Researcher: The target is a cupin domain-containing protein from Streptomyces chartreusis, or possibly one domain of it: MCQTVFQPGTGLPLHSHNVEESVLILEGEATAEIAGEFFDLETGQATWVPAGVPHRLFNRGQGVMRIHWVYGGRDVTRTITATGETFEHLSTHDRGGAPTT

The starting design is an 83-residue minibinder: LKYLEAKLDKKRKTIFFTSKAKEVSDEILDEIGKEPKKIVKKNPKHTQILFYIMSKKMSDRKAYRLLKNLFKAKGISEKDLYF

In silico complex, binder last:
Amino acid sequence: MCQTVFQPGTGLPLHSHNVEESVLILEGEATAEIAGEFFDLETGQATWVPAGVPHRLFNRGQGVMRIHWVYGGRDVTRTITATGETFEHLSTHDRGGAPTT
Amino acid sequence: LKYLEAKLDKKRKTIFFTSKAKEVSDEILDEIGKEPKKIVKKNPKHTQILFYIMSKKMSDRKAYRLLKNLFKAKGISEKDLYF
Repeated sequence: MCQTVFQPGTGLPLHSHNVEESVLILEGEATAEIAGEFFDLETGQATWVPAGVPHRLFNRGQGVMRIHWVYGGRDVTRTITATGETFEHLSTHDRGGAPTT
Repeated sequence: LKYLEAKLDKKRKTIFFTSKAKEVSDEILDEIGKEPKKIVKKNPKHTQILFYIMSKKMSDRKAYRLLKNLFKAKGISEKDLYF
């Protein structure tokens, strides 16, 4: 089961994937940026983001943000929106340096 | 939609599905996998979907089922998911 925990004040830079992604907030709250728009999410709420759409999740709360994430494919890439650089995403199990979403 | 309410946000190109119930039930989970698909297909310019289901506590089984049904609404089968 794919879960990631974000400490207060942490998040990813804006990025996209080659597949769809859904994220469910399991604990805490999240700020989602999707296609240039912002959404406030709390525990029990979920997103679904199309392939190729720039997005990020960001913890602006004071507690941990724990999420469950699912991709719509198994060969997943991540493209950093600011640089256009693309990497293989799930070739290693990332625990903190490159959180999922 | 029997248990969910759909709202379209043209500015953010988002379809919001909100639960009318305070808790996630099996009936709501079943509806997520079926009825939102029709609304999503009718609104291709609304590319993002947010589910505002108000549950403070959700088992891993219910959480997985919710996420699986989100993809089912987009026509993606469980066998193709990475979870």

How does it sit?

Modeller: Its third strand pairs with the target's backbone at Ala46 and Trp48. Its second helix lays Leu67 and Phe71 against the target's sheet around Ser22 and Val70, and its tail follows target residues Tyr71 to Arg74. All structures and binding effects here come from computation, not measurement.

Researcher: In the binder, Ile49 packs on and pairs with target Trp48, Tyr52 touches Gln45, and Asp80 bonds to Gly73 through the backbone. Is binding lower or higher after Ile49→Val, Tyr52→Phe and Asp80→Glu?

Modeller: Neither; it is predicted to be essentially the same, so the parent sequence stays. Val49 shifts to target Ile34, Phe52 pairs with Ala46, and Glu80 keeps the backbone bond. These conservative mutations seem to trade comparable contacts.

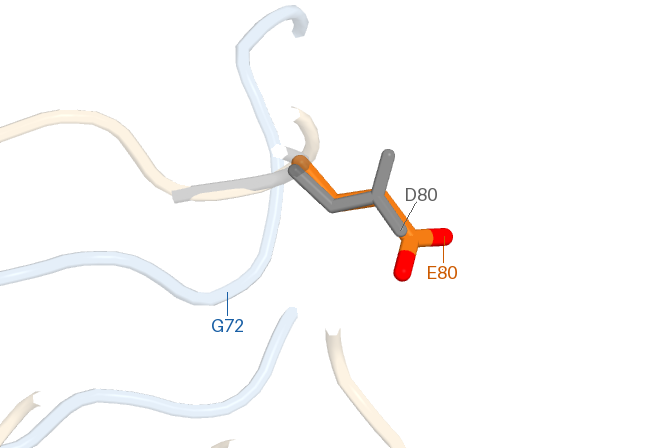
Asp80→Glu near target Gly72, with the old side chain gray, the new one orange and target residues blue. The close-ups each come from a single predicted structure, whose polar contacts are dashed; the discussion ignores those that don't recur across predictions.

Researcher: Binder Tyr52 rests on target Gln45, Ile53 grazes Gly44 and Gln45, and Tyr64 has no steady contact. How do Tyr52→Phe, Ile53→Ser and Tyr64→Asn look for binding?

Modeller: Promising: predicted binding improves, and this becomes the parent sequence. Phe52 and Ser53 touch what their predecessors did, while Asn64 touches target Met1 and hydrogen-bonds to His68. Binder Asp60 also gains a bond to target Gln3. Those polar links may help, though no mutation is isolated.

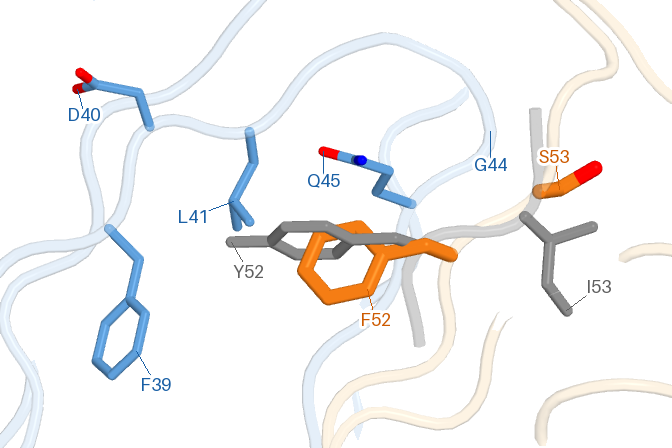
Tyr52→Phe and Ile53→Ser near target Phe39, Gly44 and Gln45.

Researcher: Binder Lys11 brushes target Glu37, Thr14 packs on Phe39, and Lys79 makes a backbone bond to Arg74. True or false: the variant with Lys11→Thr, Thr14→Leu and Lys79→Glu binds less tightly than the parent sequence.

Modeller: True, it is predicted to bind far less tightly. No reliable pose emerges, so contacts cannot explain it. Losing two positive charges and adding a negative one might suit this acidic target poorly.

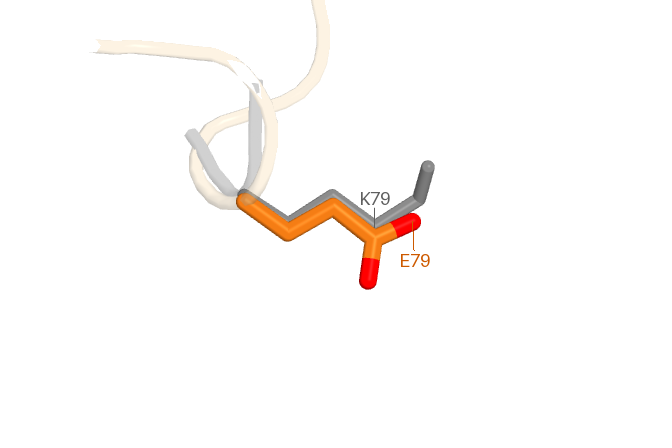
Lys79→Glu, with no target residue close enough to draw.

Researcher: Binder Thr47 skims target Trp48 and Pro50, while Phe71 covers Glu20 to Ser22, Trp48 and Val70 to Gly72. Would you expect Thr47→Phe and Phe71→Leu to help engagement?

Modeller: Yes, they should help, and both are carried forward. Phe47 packs on target Ile34, Ala35, Pro50 and Val53. Leu71 keeps Glu20, Ser22, Val70 and Tyr71, and binder Ala63, Lys68 and Leu70 gain contacts. The ring may cover a nonpolar patch while the smaller leucine lets the helix settle, but their contributions cannot be separated.

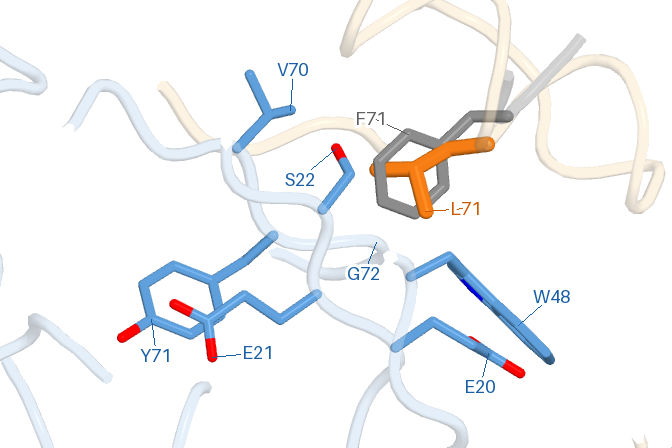
Phe71→Leu among target Glu20, Ser22, Trp48 and Val70.

Researcher: Binder Leu67 nestles among target Ser22 to Leu24 and His68 to Val70, and Asp80 pairs with Gly73. With Leu67→Phe and Asp80→Trp, would the complex be more or less stable?

Modeller: Much less stable, by prediction, with no dependable pose. A ring may overfill the space around Leu67, although the bulky tryptophan could also be responsible.

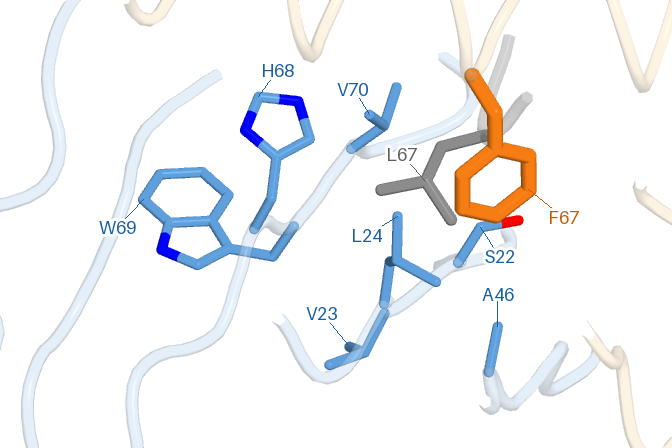
Leu67→Phe beside target Ser22, Leu24, His68 and Val70.

Researcher: Binder Asp60 hydrogen-bonds to target Gln3, and Leu71 touches Glu20, Ser22, Val70 and Tyr71. Is binding lower or higher after Asp60→Trp and Leu71→Ile?

Modeller: Far lower in the prediction, and the binder finds no convincing placement. Tryptophan removes the bonding carboxylate, and isoleucine branches near the backbone, which may fit this helix poorly. Either could matter.

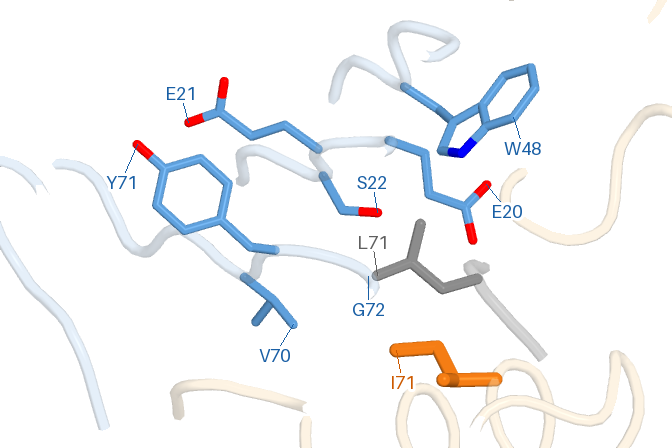
Leu71→Ile near target Glu20, Ser22, Trp48 and Val70.

Researcher: With binder Leu71 on those same four target residues, how does Leu71→Gln alone look?

Modeller: Poor; predicted binding deteriorates sharply, leaving no trustworthy pose. Glutamine is similar in size but polar, which suggests this site needs a hydrophobic side chain.

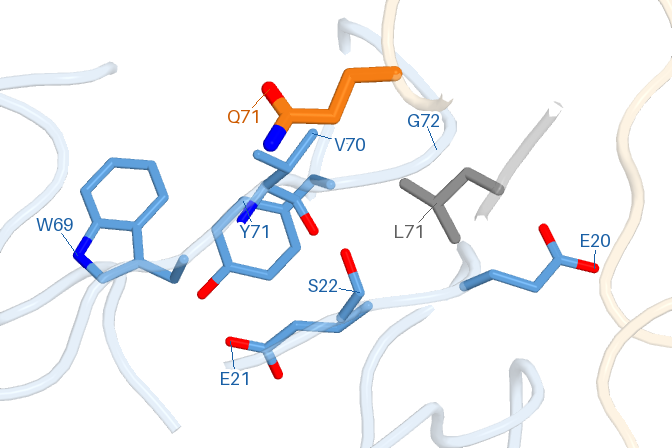
Leu71→Gln laid onto the earlier design's pose, near target Glu20, Ser22 and Val70.

Researcher: Binder Ile49 now touches target Phe39, and Leu71 sits as before. Tyr82 packs on target Trp69, Arg74 and Ser91 and bonds to the backbones of Tyr71 and Ser91. True or false: Ile49→Trp, Leu71→Val and Tyr82→Met together loosen binding.

Modeller: True, the predicted loss is large, and the pose is uncertain. Valine may underfill its site, methionine lacks tyrosine's ring and hydroxyl, and tryptophan adds bulk. The cause remains unresolved.

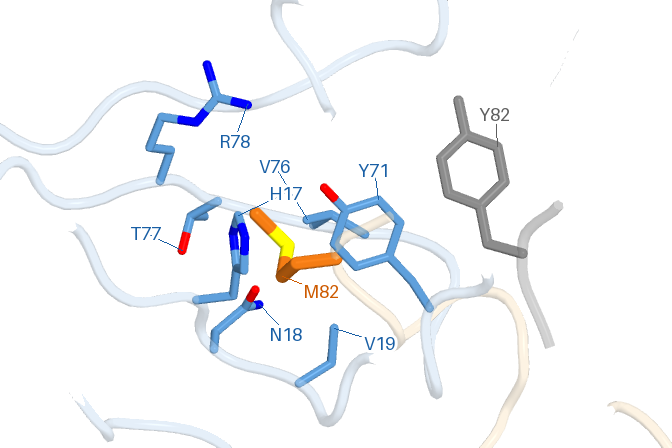
Tyr82→Met laid onto the earlier design's pose, near target Tyr71, Val76 and Arg78.

Researcher: Pro36, in the binder's first helix, has no steady target contact. Would you expect Pro36→Ile to help engagement?

Modeller: Yes, it should help, and it joins the parent sequence. Ile36 makes no steady contact either. However, binder Ile49 regains its pairing and packing with target Trp48, and Gln48 meets Ile34, while Phe47 leaves Ile34, Ala35 and Pro50. The effect seems indirect: replacing proline restores a backbone amide hydrogen, perhaps steadying the helix and repositioning the strand.

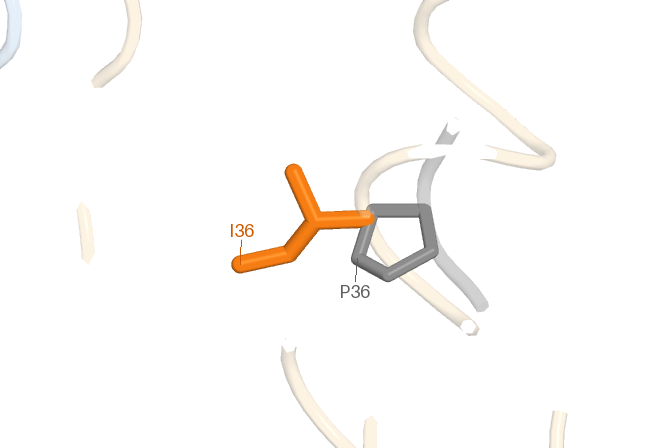
Pro36→Ile, with no target residue near enough to show.

Researcher: Binder Asp60 bonds to target Gln3, and Leu71 now touches Glu20, Ser22, Trp48 and Val70 to Gly72. With Asp60→Glu and Leu71→Gln, would the complex be more or less stable?

Modeller: It is predicted to be far less stable. Glu60 touches target His68 instead of bonding to Gln3. Gln71 hydrogen-bonds to Trp48 and Val70's backbone but packs only on Ser22, so lost packing probably contributes.

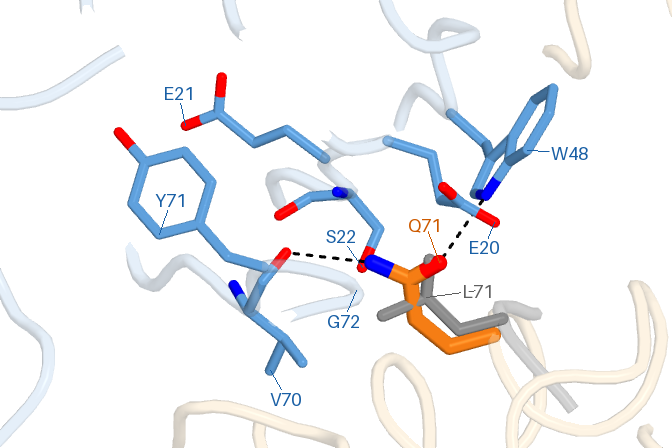
Leu71→Gln, from the variant with Asp60→Glu, near target Ser22, Trp48 and Val70.

Researcher: Given binder Leu71's six target neighbours in this parent sequence, is binding lower or higher after Leu71→Gln alone?

Modeller: Much lower, as modelled. Gln71 bonds to target Trp48 and the backbones of Glu20 and Val70, yet packs only on Glu20 and Ser22. Those bonds apparently cannot repay the cost of taking an amide out of water and losing leucine's nonpolar contact.

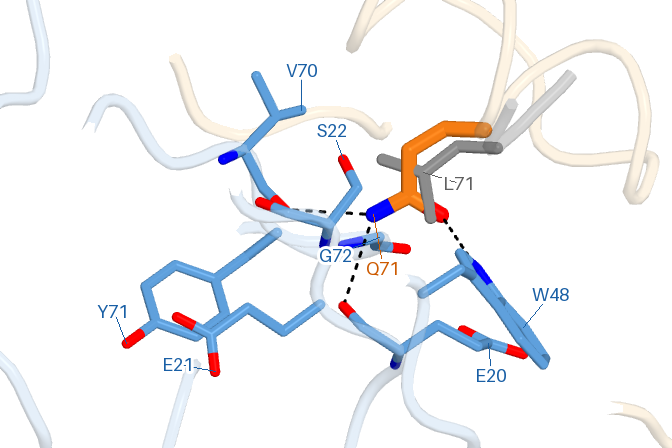
Leu71→Gln alone, beside target Glu20, Trp48 and Val70.

Researcher: Binder Gln48 lies against target Ile34, and Leu71 occupies its usual site. How do Gln48→Lys and Leu71→Gln look together?

Modeller: Poor; computed binding falls steeply. Lys48 only grazes target Trp48 and Pro50, and binder Ser53 loses its backbone pairing with Gly44. Gln71 again bonds to Trp48 and Val70, and could account for the drop by itself.

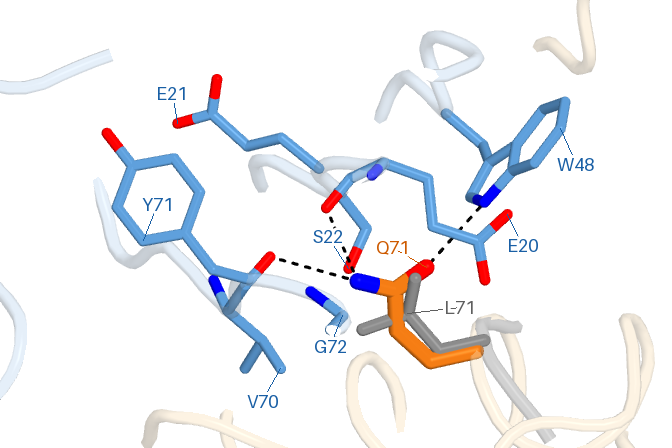
Leu71→Gln, from the variant with Gln48→Lys, near target Ser22, Trp48 and Val70.

Researcher: Binder Asp26 has no steady contact, while Gln48 and Leu71 sit as just described. True or false: the variant with Asp26→Glu, Gln48→Lys and Leu71→Gln binds less tightly than the parent sequence.

Modeller: True, far less tightly by prediction. Glu26 stays off the interface, Lys48 keeps target Ile34, and Gln71 bonds to Glu20, Trp48 and Val70. The polar residue at 71 is again the likeliest cause.

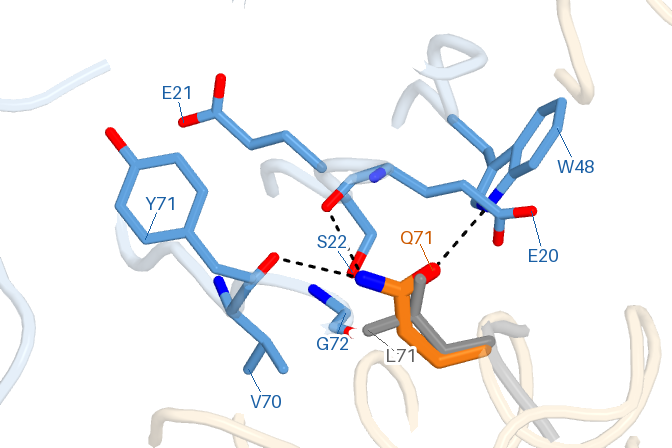
Leu71→Gln, from the triple variant, among target Glu20, Trp48 and Val70.

Researcher: Binder Phe51 packs on and pairs with target Ala46, Lys79 brushes Arg74, and Asp80 pairs with Gly73. Would you expect Phe51→Val, Lys79→Tyr and Asp80→His to help engagement?

Modeller: No, they should hinder it greatly. Val51 touches target Gln45 without the Ala46 pairing, and binder Ile49 loses Trp48. Tyr79 only skims Val70, Tyr71 and Gly73, and His80 pairs with Tyr71 instead. Both strand and tail seem to slip, with no single mutation clearly to blame.

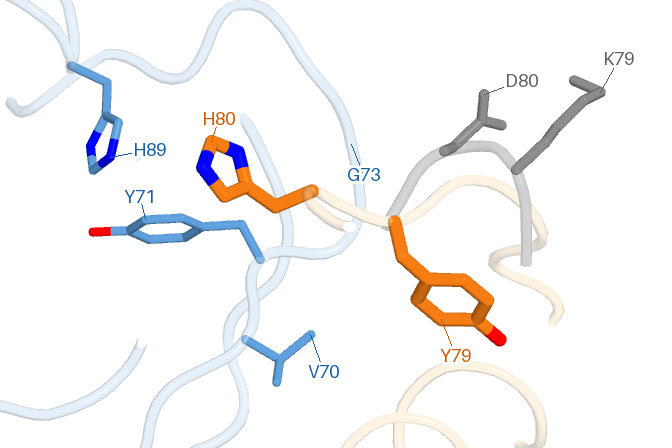
Asp80→His and Lys79→Tyr, with the old binder laid onto the new pose, near target Val70, Tyr71 and Gly73.

Researcher: Binder Phe47 hardly touches target Trp48, whereas Ile49 packs on it and pairs with it. With Phe47→His and Ile49→Met, would the complex be more or less stable?

Modeller: Less stable, according to the prediction. His47 grazes target Trp48 and Pro50, Met49 moves to Ile34 and Ala35, and binder Leu50 takes over the Trp48 pairing while losing Phe39 and Thr47. That suggests a less favorable strand alignment.

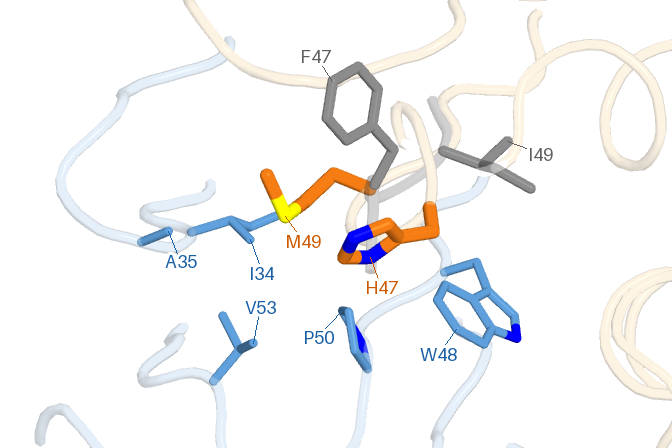
Ile49→Met and Phe47→His near target Ile34, Ala35, Trp48 and Pro50.

Researcher: Binder Asp26 lacks steady contacts and Gln48 touches target Ile34. Is binding lower or higher after just Asp26→Glu and Gln48→Lys?

Modeller: Lower in the prediction, though less severely than with Gln71 included. Glu26 makes no steady contact, Lys48 retains target Ile34, and binder Phe47 gains Ala35 and Pro50. The contacts don't explain the decline.

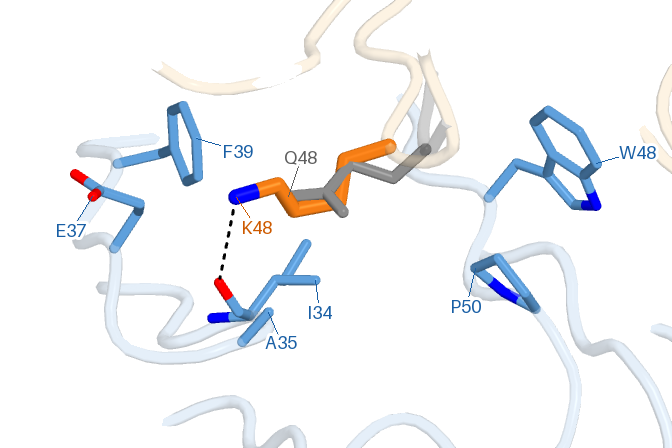
Gln48→Lys near target Ile34, Glu37 and Phe39.

Researcher: Which design comes out best overall?

Modeller: The one carrying Pro36→Ile, Thr47→Phe, Tyr52→Phe, Ile53→Ser, Tyr64→Asn and Phe71→Leu. It has a confidently modelled interface and is predicted to bind far better than the start: LKYLEAKLDKKRKTIFFTSKAKEVSDEILDEIGKEIKKIVKKNPKHFQILFFSMSKKMSDRKANRLLKNLLKAKGISEKDLYF

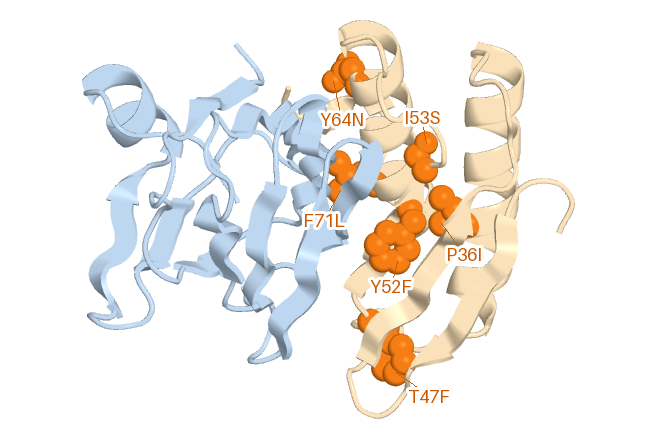
The final complex, with the target pale blue, the binder pale orange and side chains that differ from the start as orange spheres.

Researcher: What does this target want from a binder?

Modeller: The predictions favor a strand whose Ile49, Phe51 and Ser53 pair with target Trp48, Ala46 and Gly44, with hydrophobic Phe16 and Leu50 against target Phe39. On the helix, they favor leucines at 67 and 71 over target Ser22 and Val70. Nearby, polar Asp60 and Asn64 bond to target Gln3 and His68, and loop residue Lys56 forms a salt bridge with Glu42. The tail pairs with target Gly73 and Tyr71, with aromatic Tyr82 against Trp69. Away from the interface, isoleucine is preferred to proline at binder position 36.

The clearest thing to avoid is glutamine at binder position 71, even when it makes hydrogen bonds. More tentatively, since these mutations come in combinations, the predictions disfavor isoleucine or valine there, added bulk at 60, 67 or 80, and shrinking Phe51.